A helical minibinder against a thioredoxin domain-containing protein

The starting design is a 63-residue minibinder that lays two helices across its target, a thioredoxin domain-containing protein. All structures and outcomes here are computed predictions, not laboratory measurements.

Target sequence: MNDMVEEGELAPDFEALDTGLKSKKLSDYKGNVTVLAFFPGAFTSVCTKEMCTFRDSMANFNKFNAKVVGISVDSPFSLKEFATKNKLQFDLLSDGNREISGKYGALYKSFLNINGLTASKRSVFVLDKTGKIVYKWVSEDAGKEPDYKKIEEVISKYN

Starting binder sequence: GSFDEEERREIEIEAREVRAQIEALMERMEEAHKKNASQEEKQALVAEYKQYQDMEAALLRLL

In silico complex, binder last:
Amino acid sequence: MNDMVEEGELAPDFEALDTGLKSKKLSDYKGNVTVLAFFPGAFTSVCTKEMCTFRDSMANFNKFNAKVVGISVDSPFSLKEFATKNKLQFDLLSDGNREISGKYGALYKSFLNINGLTASKRSVFVLDKTGKIVYKWVSEDAGKEPDYKKIEEVISKYN
Amino acid sequence: GSFDEEERREIEIEAREVRAQIEALMERMEEAHKKNASQEEKQALVAEYKQYQDMEAALLRLL
């Protein structure tokens, strides 16, 4: 059990490549309410629906100066193509070594019931402007979408 | 490292082709899951998927 990734605690820092092969750190988002959205893999139907729903909500999130950051184990190349195809304009970060997903308690060890296939659990962590986790949702069911309305409510509260 | 513009473009083309294989293998793994394929069949897909991921990682290091 990873007790360091709980509501009320500072989110663990990390560093990862974005779709332009630029290094991003979690601390680069401090000063903004930040939505970290982990997902199992680009181009799967549920992940596409989830990311497009965040895309369509960006006007509401921008109203509160919230940042959305999508994280998966896909390569930066795959994430770039995924973002282009779906017109995603928020950051996507590559967790290719699984360190971020593992640190956040959000790693499938047997995704799709296939031994050795690892991927990020569908999860959402909302961080306040200081990087403190104020909302945590981690799903064991890869087909279950997050509660987008609740996420908007949390963003509004901590803006 | 650094490459001239044509060499970089060739690496990017290869990376896209490798990515297409990775994407196709993920679809095949989803299908194998839906039809309850044997662990042997699933493991063969995972091995191939990891091989392409290694190829992609190698190409990424060149850019």

At one end of the interface, binder A15, E56, L60 and L63 surround target F77, while binder R16 and R19 reach target E81 and S78. In the middle, the first helix passes over target F43 and T44. At the other end, binder M29, H33 and much of the second helix hold the target loop from L112 to L117. Each step mutates the reference, the best design so far, and is compared with it.

In the first step the binder is altered by E30R, and its predicted grip on the target stays about the same. E30, in the first helix, rests against target T44, whereas arginine only grazes T44 and L112. Binder R19 also loses its hydrogen bond to target S78 and gains contact with E81. Tolerance of a charge reversal suggests that charge matters little here. The starting design remains the reference.

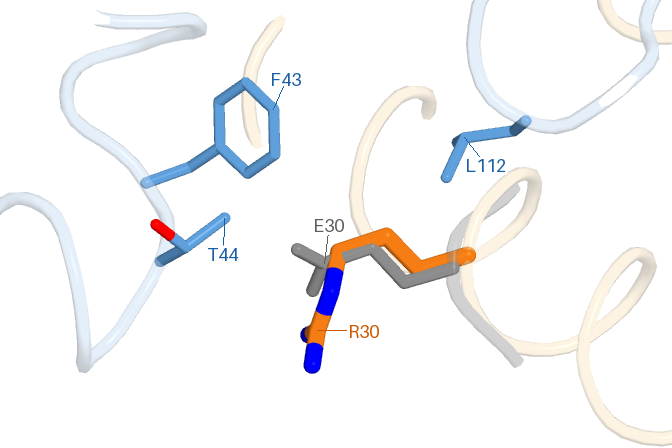
E30R near target F43, T44 and L112, with the old side chain gray, the new one orange and target residues blue. In every panel, a dashed line is a polar contact in that particular model; the description keeps to bonds found in a majority of the models.

E23K+Q43M+V46T+Q53R weakens predicted binding. In the reference, binder E23 lies on target F43, Q43 hydrogen bonds to the backbone of target N115, V46 touches target I114 and Q53 skims target R98. The mutant cannot be placed reliably, so its contacts are unknown. Losing an amide and putting a hydroxyl beside I114 are both plausible costs, but neither is tested alone. The set is dropped.

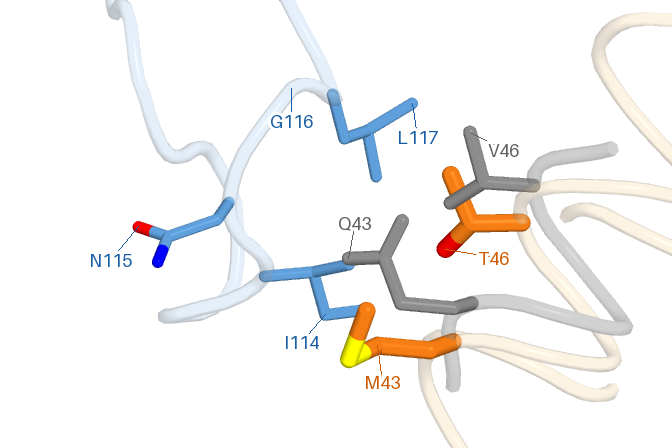
V46T and Q43M beside target I114, N115, G116 and L117.

With R19H, predicted affinity shows a large improvement over the reference. Histidine keeps the arginine's contacts with target F43 and S78, including the S78 hydrogen bond, and adds contact with E81. Elsewhere, binder Q39 and K42 gain hydrogen bonds to the target loop's backbone, and L59 meets target F77. A compact ring may fit this spot in the first helix better than a long, flexible chain, letting both helices settle. R19H is carried forward.

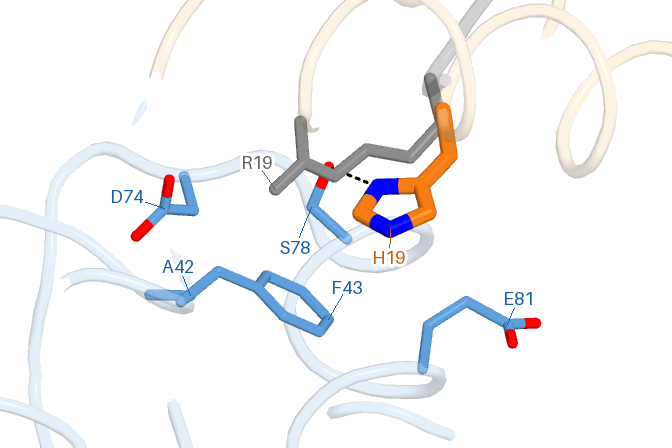
R19H among target A42, F43, D74, S78 and E81.

The next change is I22S+M26F+K42Q+Q43W, and the modelled hold on the target is far looser. Beforehand, binder I22 brushes target S78, M26 sits on target T44, and K42 and Q43 hydrogen bond to the backbone of target N113 and N115. No dependable pose emerges afterwards. Disturbing both loop anchors together could be responsible, though the mutations cannot be separated. None is kept.

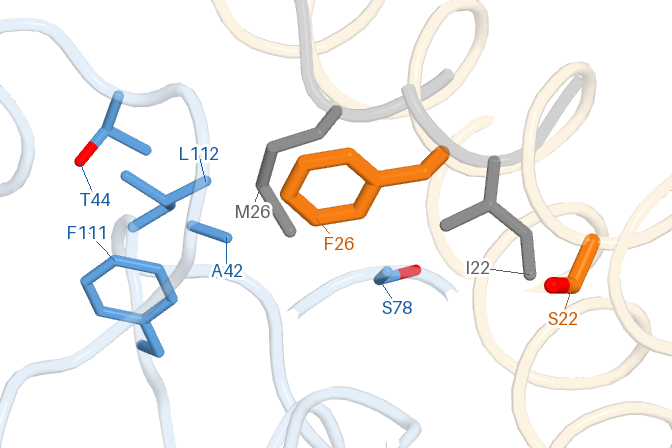
M26F and I22S with target A42, T44, S78, F111 and L112.

Altering the binder by H19Y+A20H+S38P+L45I leaves its predicted grip much as it was. Tyrosine still meets target F43 and E81 but loses S78, and the other mutated positions make no lasting target contact. The recently gained loop hydrogen bonds from binder Q39 and K42 also disappear. This hints that a ring at position 19 matters more than those particular bonds. The reference is unchanged.

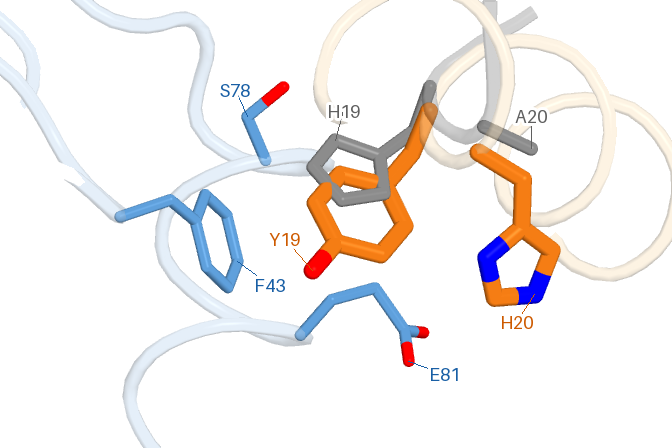
H19Y and A20H near target F43, S78 and E81.

E23I weakens computed binding. In the current reference, binder E23 both touches target F43 and forms a salt bridge with target K85. Isoleucine keeps the F43 contact but cannot pair with a charge, which probably costs something in this background. Binder L59 also leaves target F77, and Q39 and K42 each lose a loop hydrogen bond. The mutation is set aside.

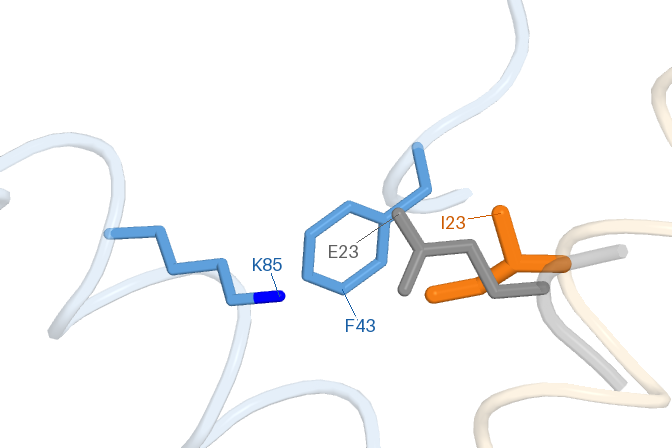
E23I next to target F43 and K85.

For A15S+R16L+E23D+K42Q, predicted affinity falls far below the reference. The original residues supply packing on target F77, salt bridges to target E81 and K85, and a hydrogen bond to the backbone of target N113. The mutant's position is too uncertain to read. Leucine cannot form a salt bridge and aspartate has less reach than glutamate, so several losses may add up. The set is discarded.

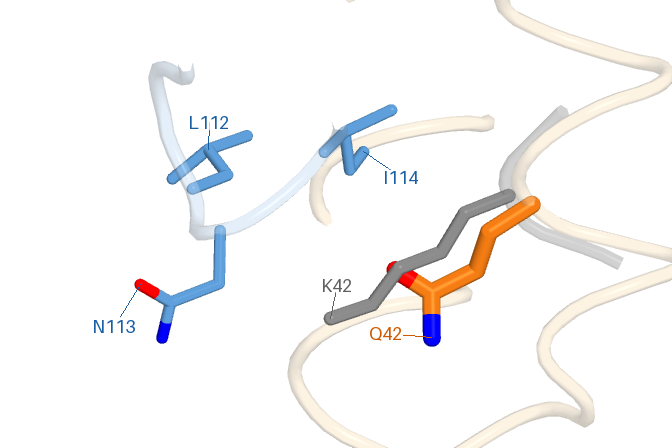
K42Q beside target L112, N113 and I114.

The change E12H+A20Y+E23I+E56Q makes the modelled hold far tighter. Binder positions 12 and 20 previously had no stable contact; now H12 lies against target L21 and F77, and Y20 hydrogen bonds to target E81. Q56 keeps the glutamate's hydrogen bonds to target S75 and S78 and its packing on F77. I23 again gives up the bridge to target K85. Since E23I alone was unfavorable, the added contacts plausibly outweigh that loss, but no single mutation can be credited. All four enter the reference.

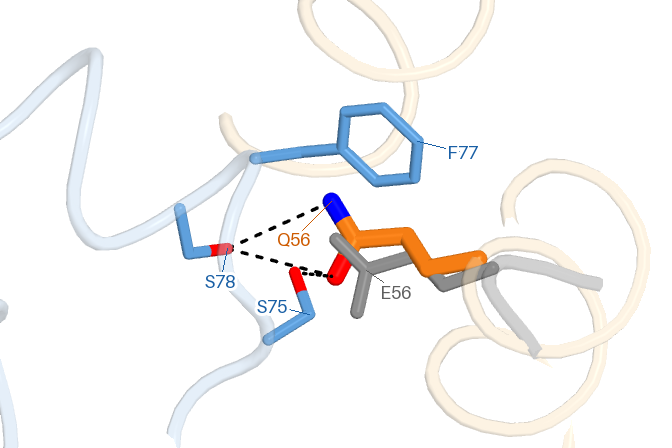
E56Q with target S75, F77 and S78.

When the binder is altered by K42M, its predicted grip loosens sharply. Both side chains rest on target I114, while binder H12 loses target L21 and M29 loses I114. These shifts hardly explain so large a drop. Lysine's amine may suit the loop's backbone carbonyls, although its earlier hydrogen bond there is not seen in this reference. K42 stays.

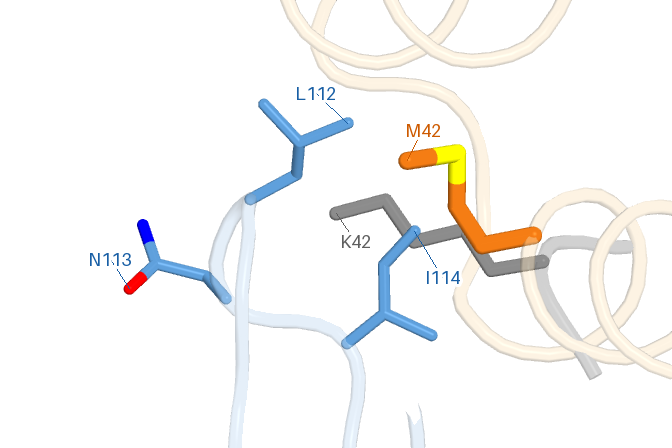
K42M against target L112, N113 and I114.

I11V+A15G+A24P+V46L strengthens predicted binding. In the second helix, V46 reached only target I114, whereas L46 spans I114, G116 and L117. Binder Q39 gains hydrogen bonds to target N115 and E30 meets target L112, though M29 leaves L117. V11 and G15 only brush target F77, and P24 makes no steady contact. Fuller hydrophobic coverage of the loop is a likely contributor, but it is not isolated, and glycine and proline usually destabilize helices. The whole set is carried forward.

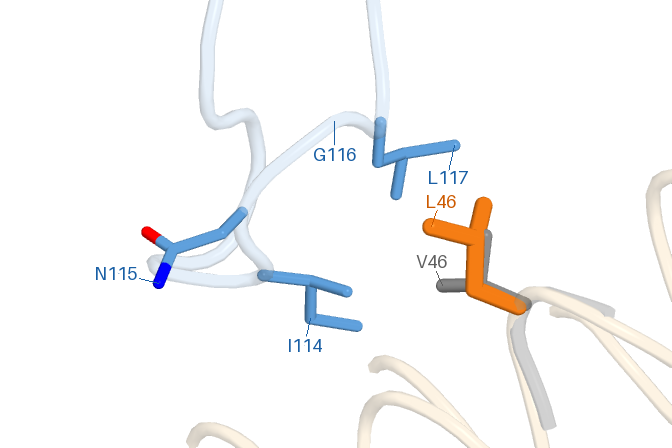
V46L along target I114, N115, G116 and L117.

With D4T, predicted affinity declines from the reference. Neither residue, near the binder's N terminus, holds a contact with the target. Even so, binder Q56 loses its hydrogen bond to target S78, L60 leaves target L21 and L63 leaves target F77, while V11 and Q39 gain some packing. Nothing local explains these shifts. D4 is retained.

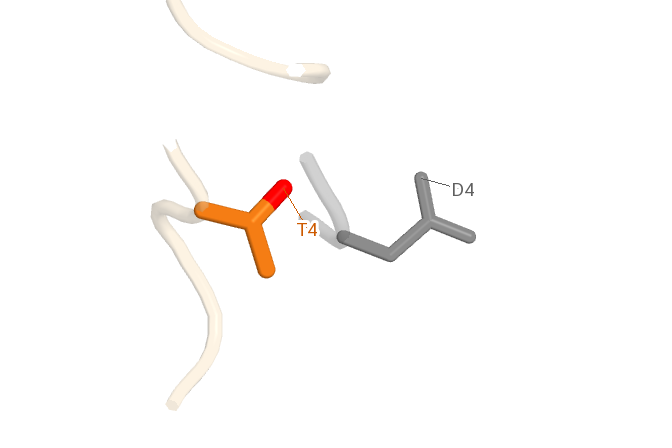
D4T, with the old binder laid onto the new pose and no target residue close enough to be drawn.

The next change, R16H+Y20H+I22G+K50L, gives a far looser modelled hold. H16 gains a hydrogen bond to target E81, but H20 loses the tyrosine's bond and scarcely reaches E81. G22 and L50 give up light contacts, and binder Q39 loses its backbone hydrogen bonds to target N113 and N115. Shorter reach at position 20 and another helical glycine may both contribute. The reference stands.

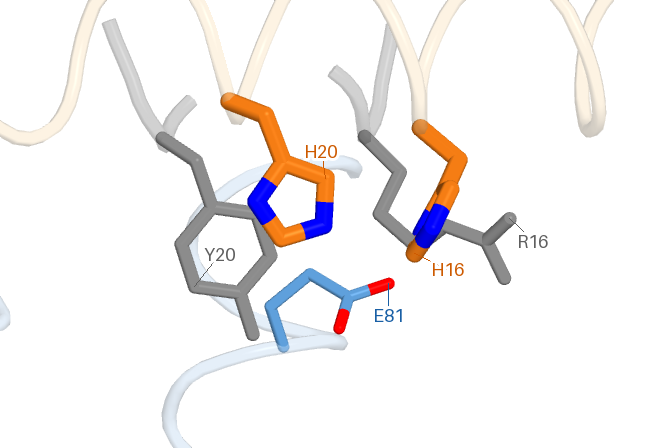
R16H and Y20H around target E81.

The binder is next altered by L63M, and its predicted grip loosens. The terminal leucine touches both target L21 and F77, while methionine keeps only L21. Binder L60 also loses L21 and Q56 loses its bond to target S78, though V11 moves onto F77. Branched leucine seems to fill this hydrophobic patch better than a flexible, linear chain, and it is kept.

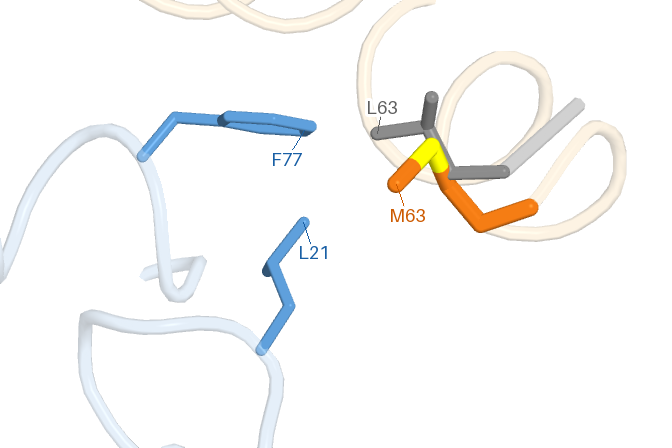
L63M beside target L21 and F77.

I22M+M26F+R28Q+E40A leaves computed binding essentially unchanged. F26 extends the methionine's contact with target F43 to T44 and F111, M22 stays marginal, and positions 28 and 40 remain off the interface. Packing grows elsewhere too, but binder E30 loses target L112 and Q39 loses its bond to the backbone of target N115. Gains and losses may cancel, and the set is not adopted.

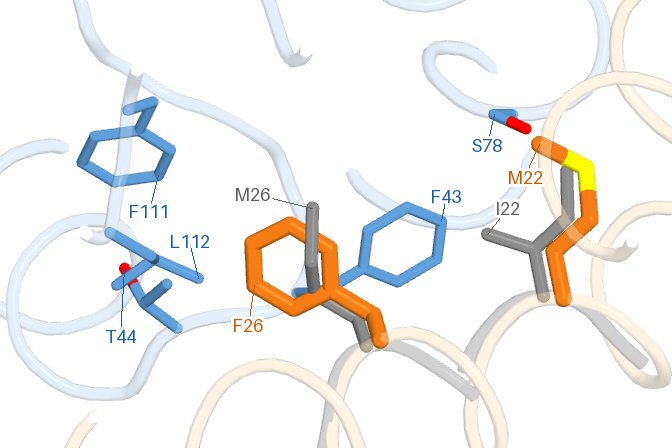
M26F and I22M near target F43, T44, S78, F111 and L112.

For K42R+Q53R+L60R+L63M, predicted affinity drops below the reference. R42 preserves the lysine's backbone hydrogen bonds to target L112 and N113. However, R53 brings positive charge close to target R98, R60 loses the leucine's contacts with target L21 and P76, and M63 again misses target F77. Repulsion and a charge in the hydrophobic patch are plausible costs, though L63M alone is already unfavorable. None is carried forward.

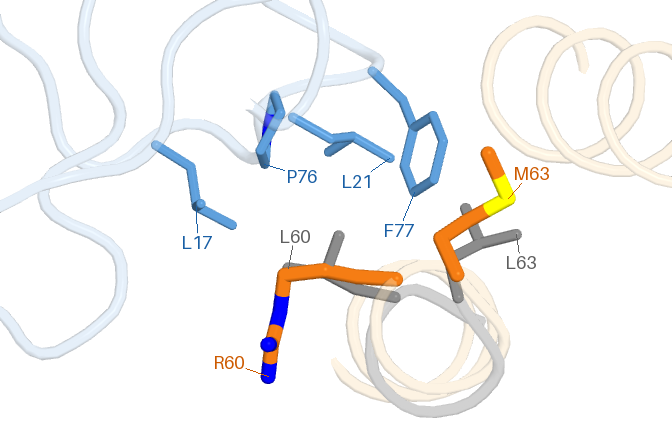
L60R and L63M with target L17, L21, P76 and F77.

The change R16F+I22V+L46I+L60I makes the modelled hold far looser. F16 still touches target E81 but offers no complementary charge, and V22 falls out of contact. I46 loses target G116 and I60 loses target L21. Isoleucine branches nearer the backbone than leucine, so shape may matter as well as hydrophobicity, although the effects are mixed together. The set is dropped.

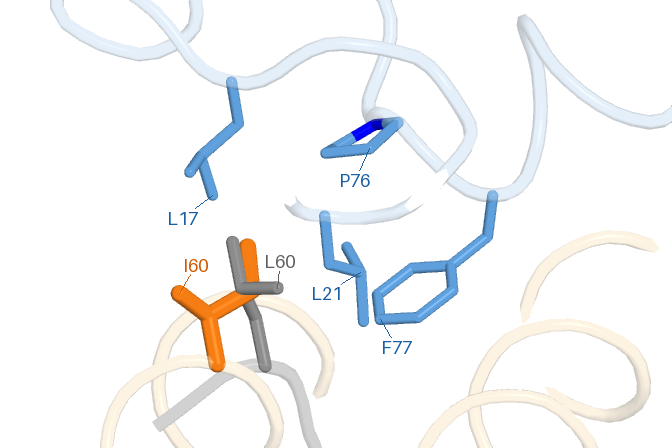
L60I among target L17, L21, P76 and F77.

Altering the binder by E30D+Q39F+Y49E+Q56E greatly loosens its predicted grip. F39 loses the glutamine's hydrogen bonds to target N113 and N115. D30 and E49 barely reach target L112 and L117, on which their predecessors packed, and binder L46 loses target I114. E56 keeps target S75 but not S78, although glutamate bonded to both in an earlier reference. Weakened contact all along the loop is the likeliest explanation. The reference is retained.

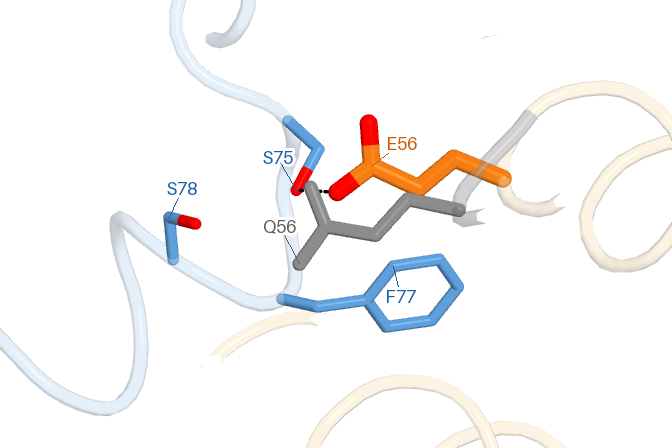
Q56E with target S75, F77 and S78.

The best design overall combines R19H, E12H+A20Y+E23I+E56Q and I11V+A15G+A24P+V46L. It is predicted to bind far better than the start, with a confidently modelled interface.

Final binder sequence: GSFDEEERREVHIEGREVHYQIIPLMERMEEAHKKNASQEEKQALLAEYKQYQDMQAALLRLL

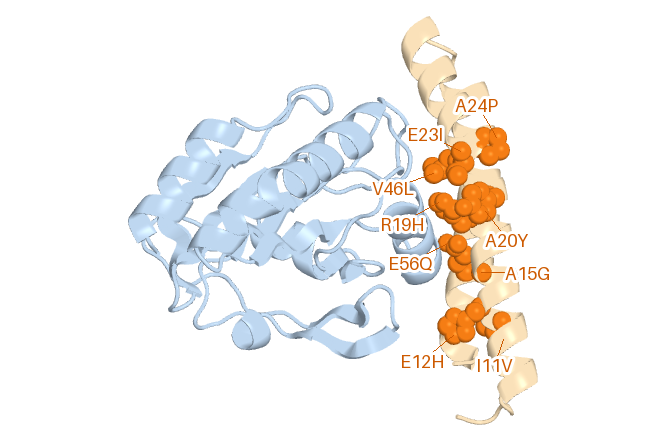
The final complex, with the target pale blue, the binder pale orange and side chains that differ from the start as orange spheres.

The predictions favor a binder that holds both ends of this site. The hydrophobic patch of target L17, L21, P76 and F77 suits leucines at binder positions 59, 60 and 63, with H12 at its edge. Beside it, target S75, S78 and E81 suit partners with polar groups: glutamine at 56, a ring such as histidine at 19, tyrosine at 20 and arginine at 16. Binder M26 covers target F43 in between. The target loop from L112 to L117 calls for hydrogen bonds to its backbone from binder H33, Q39, K42 and Q43, along with packing from M29, L46 and Y49.

Among single mutations, the predictions disfavor methionine at binder 42 or 63, threonine at 4, and isoleucine at 23 without accompanying gains. Less certainly, since the evidence comes from combinations, they argue against removing the loop's hydrogen-bond partners, swapping the leucines at 46 and 60 for isoleucine, and placing positive charge beside target R98 or in the hydrophobic patch.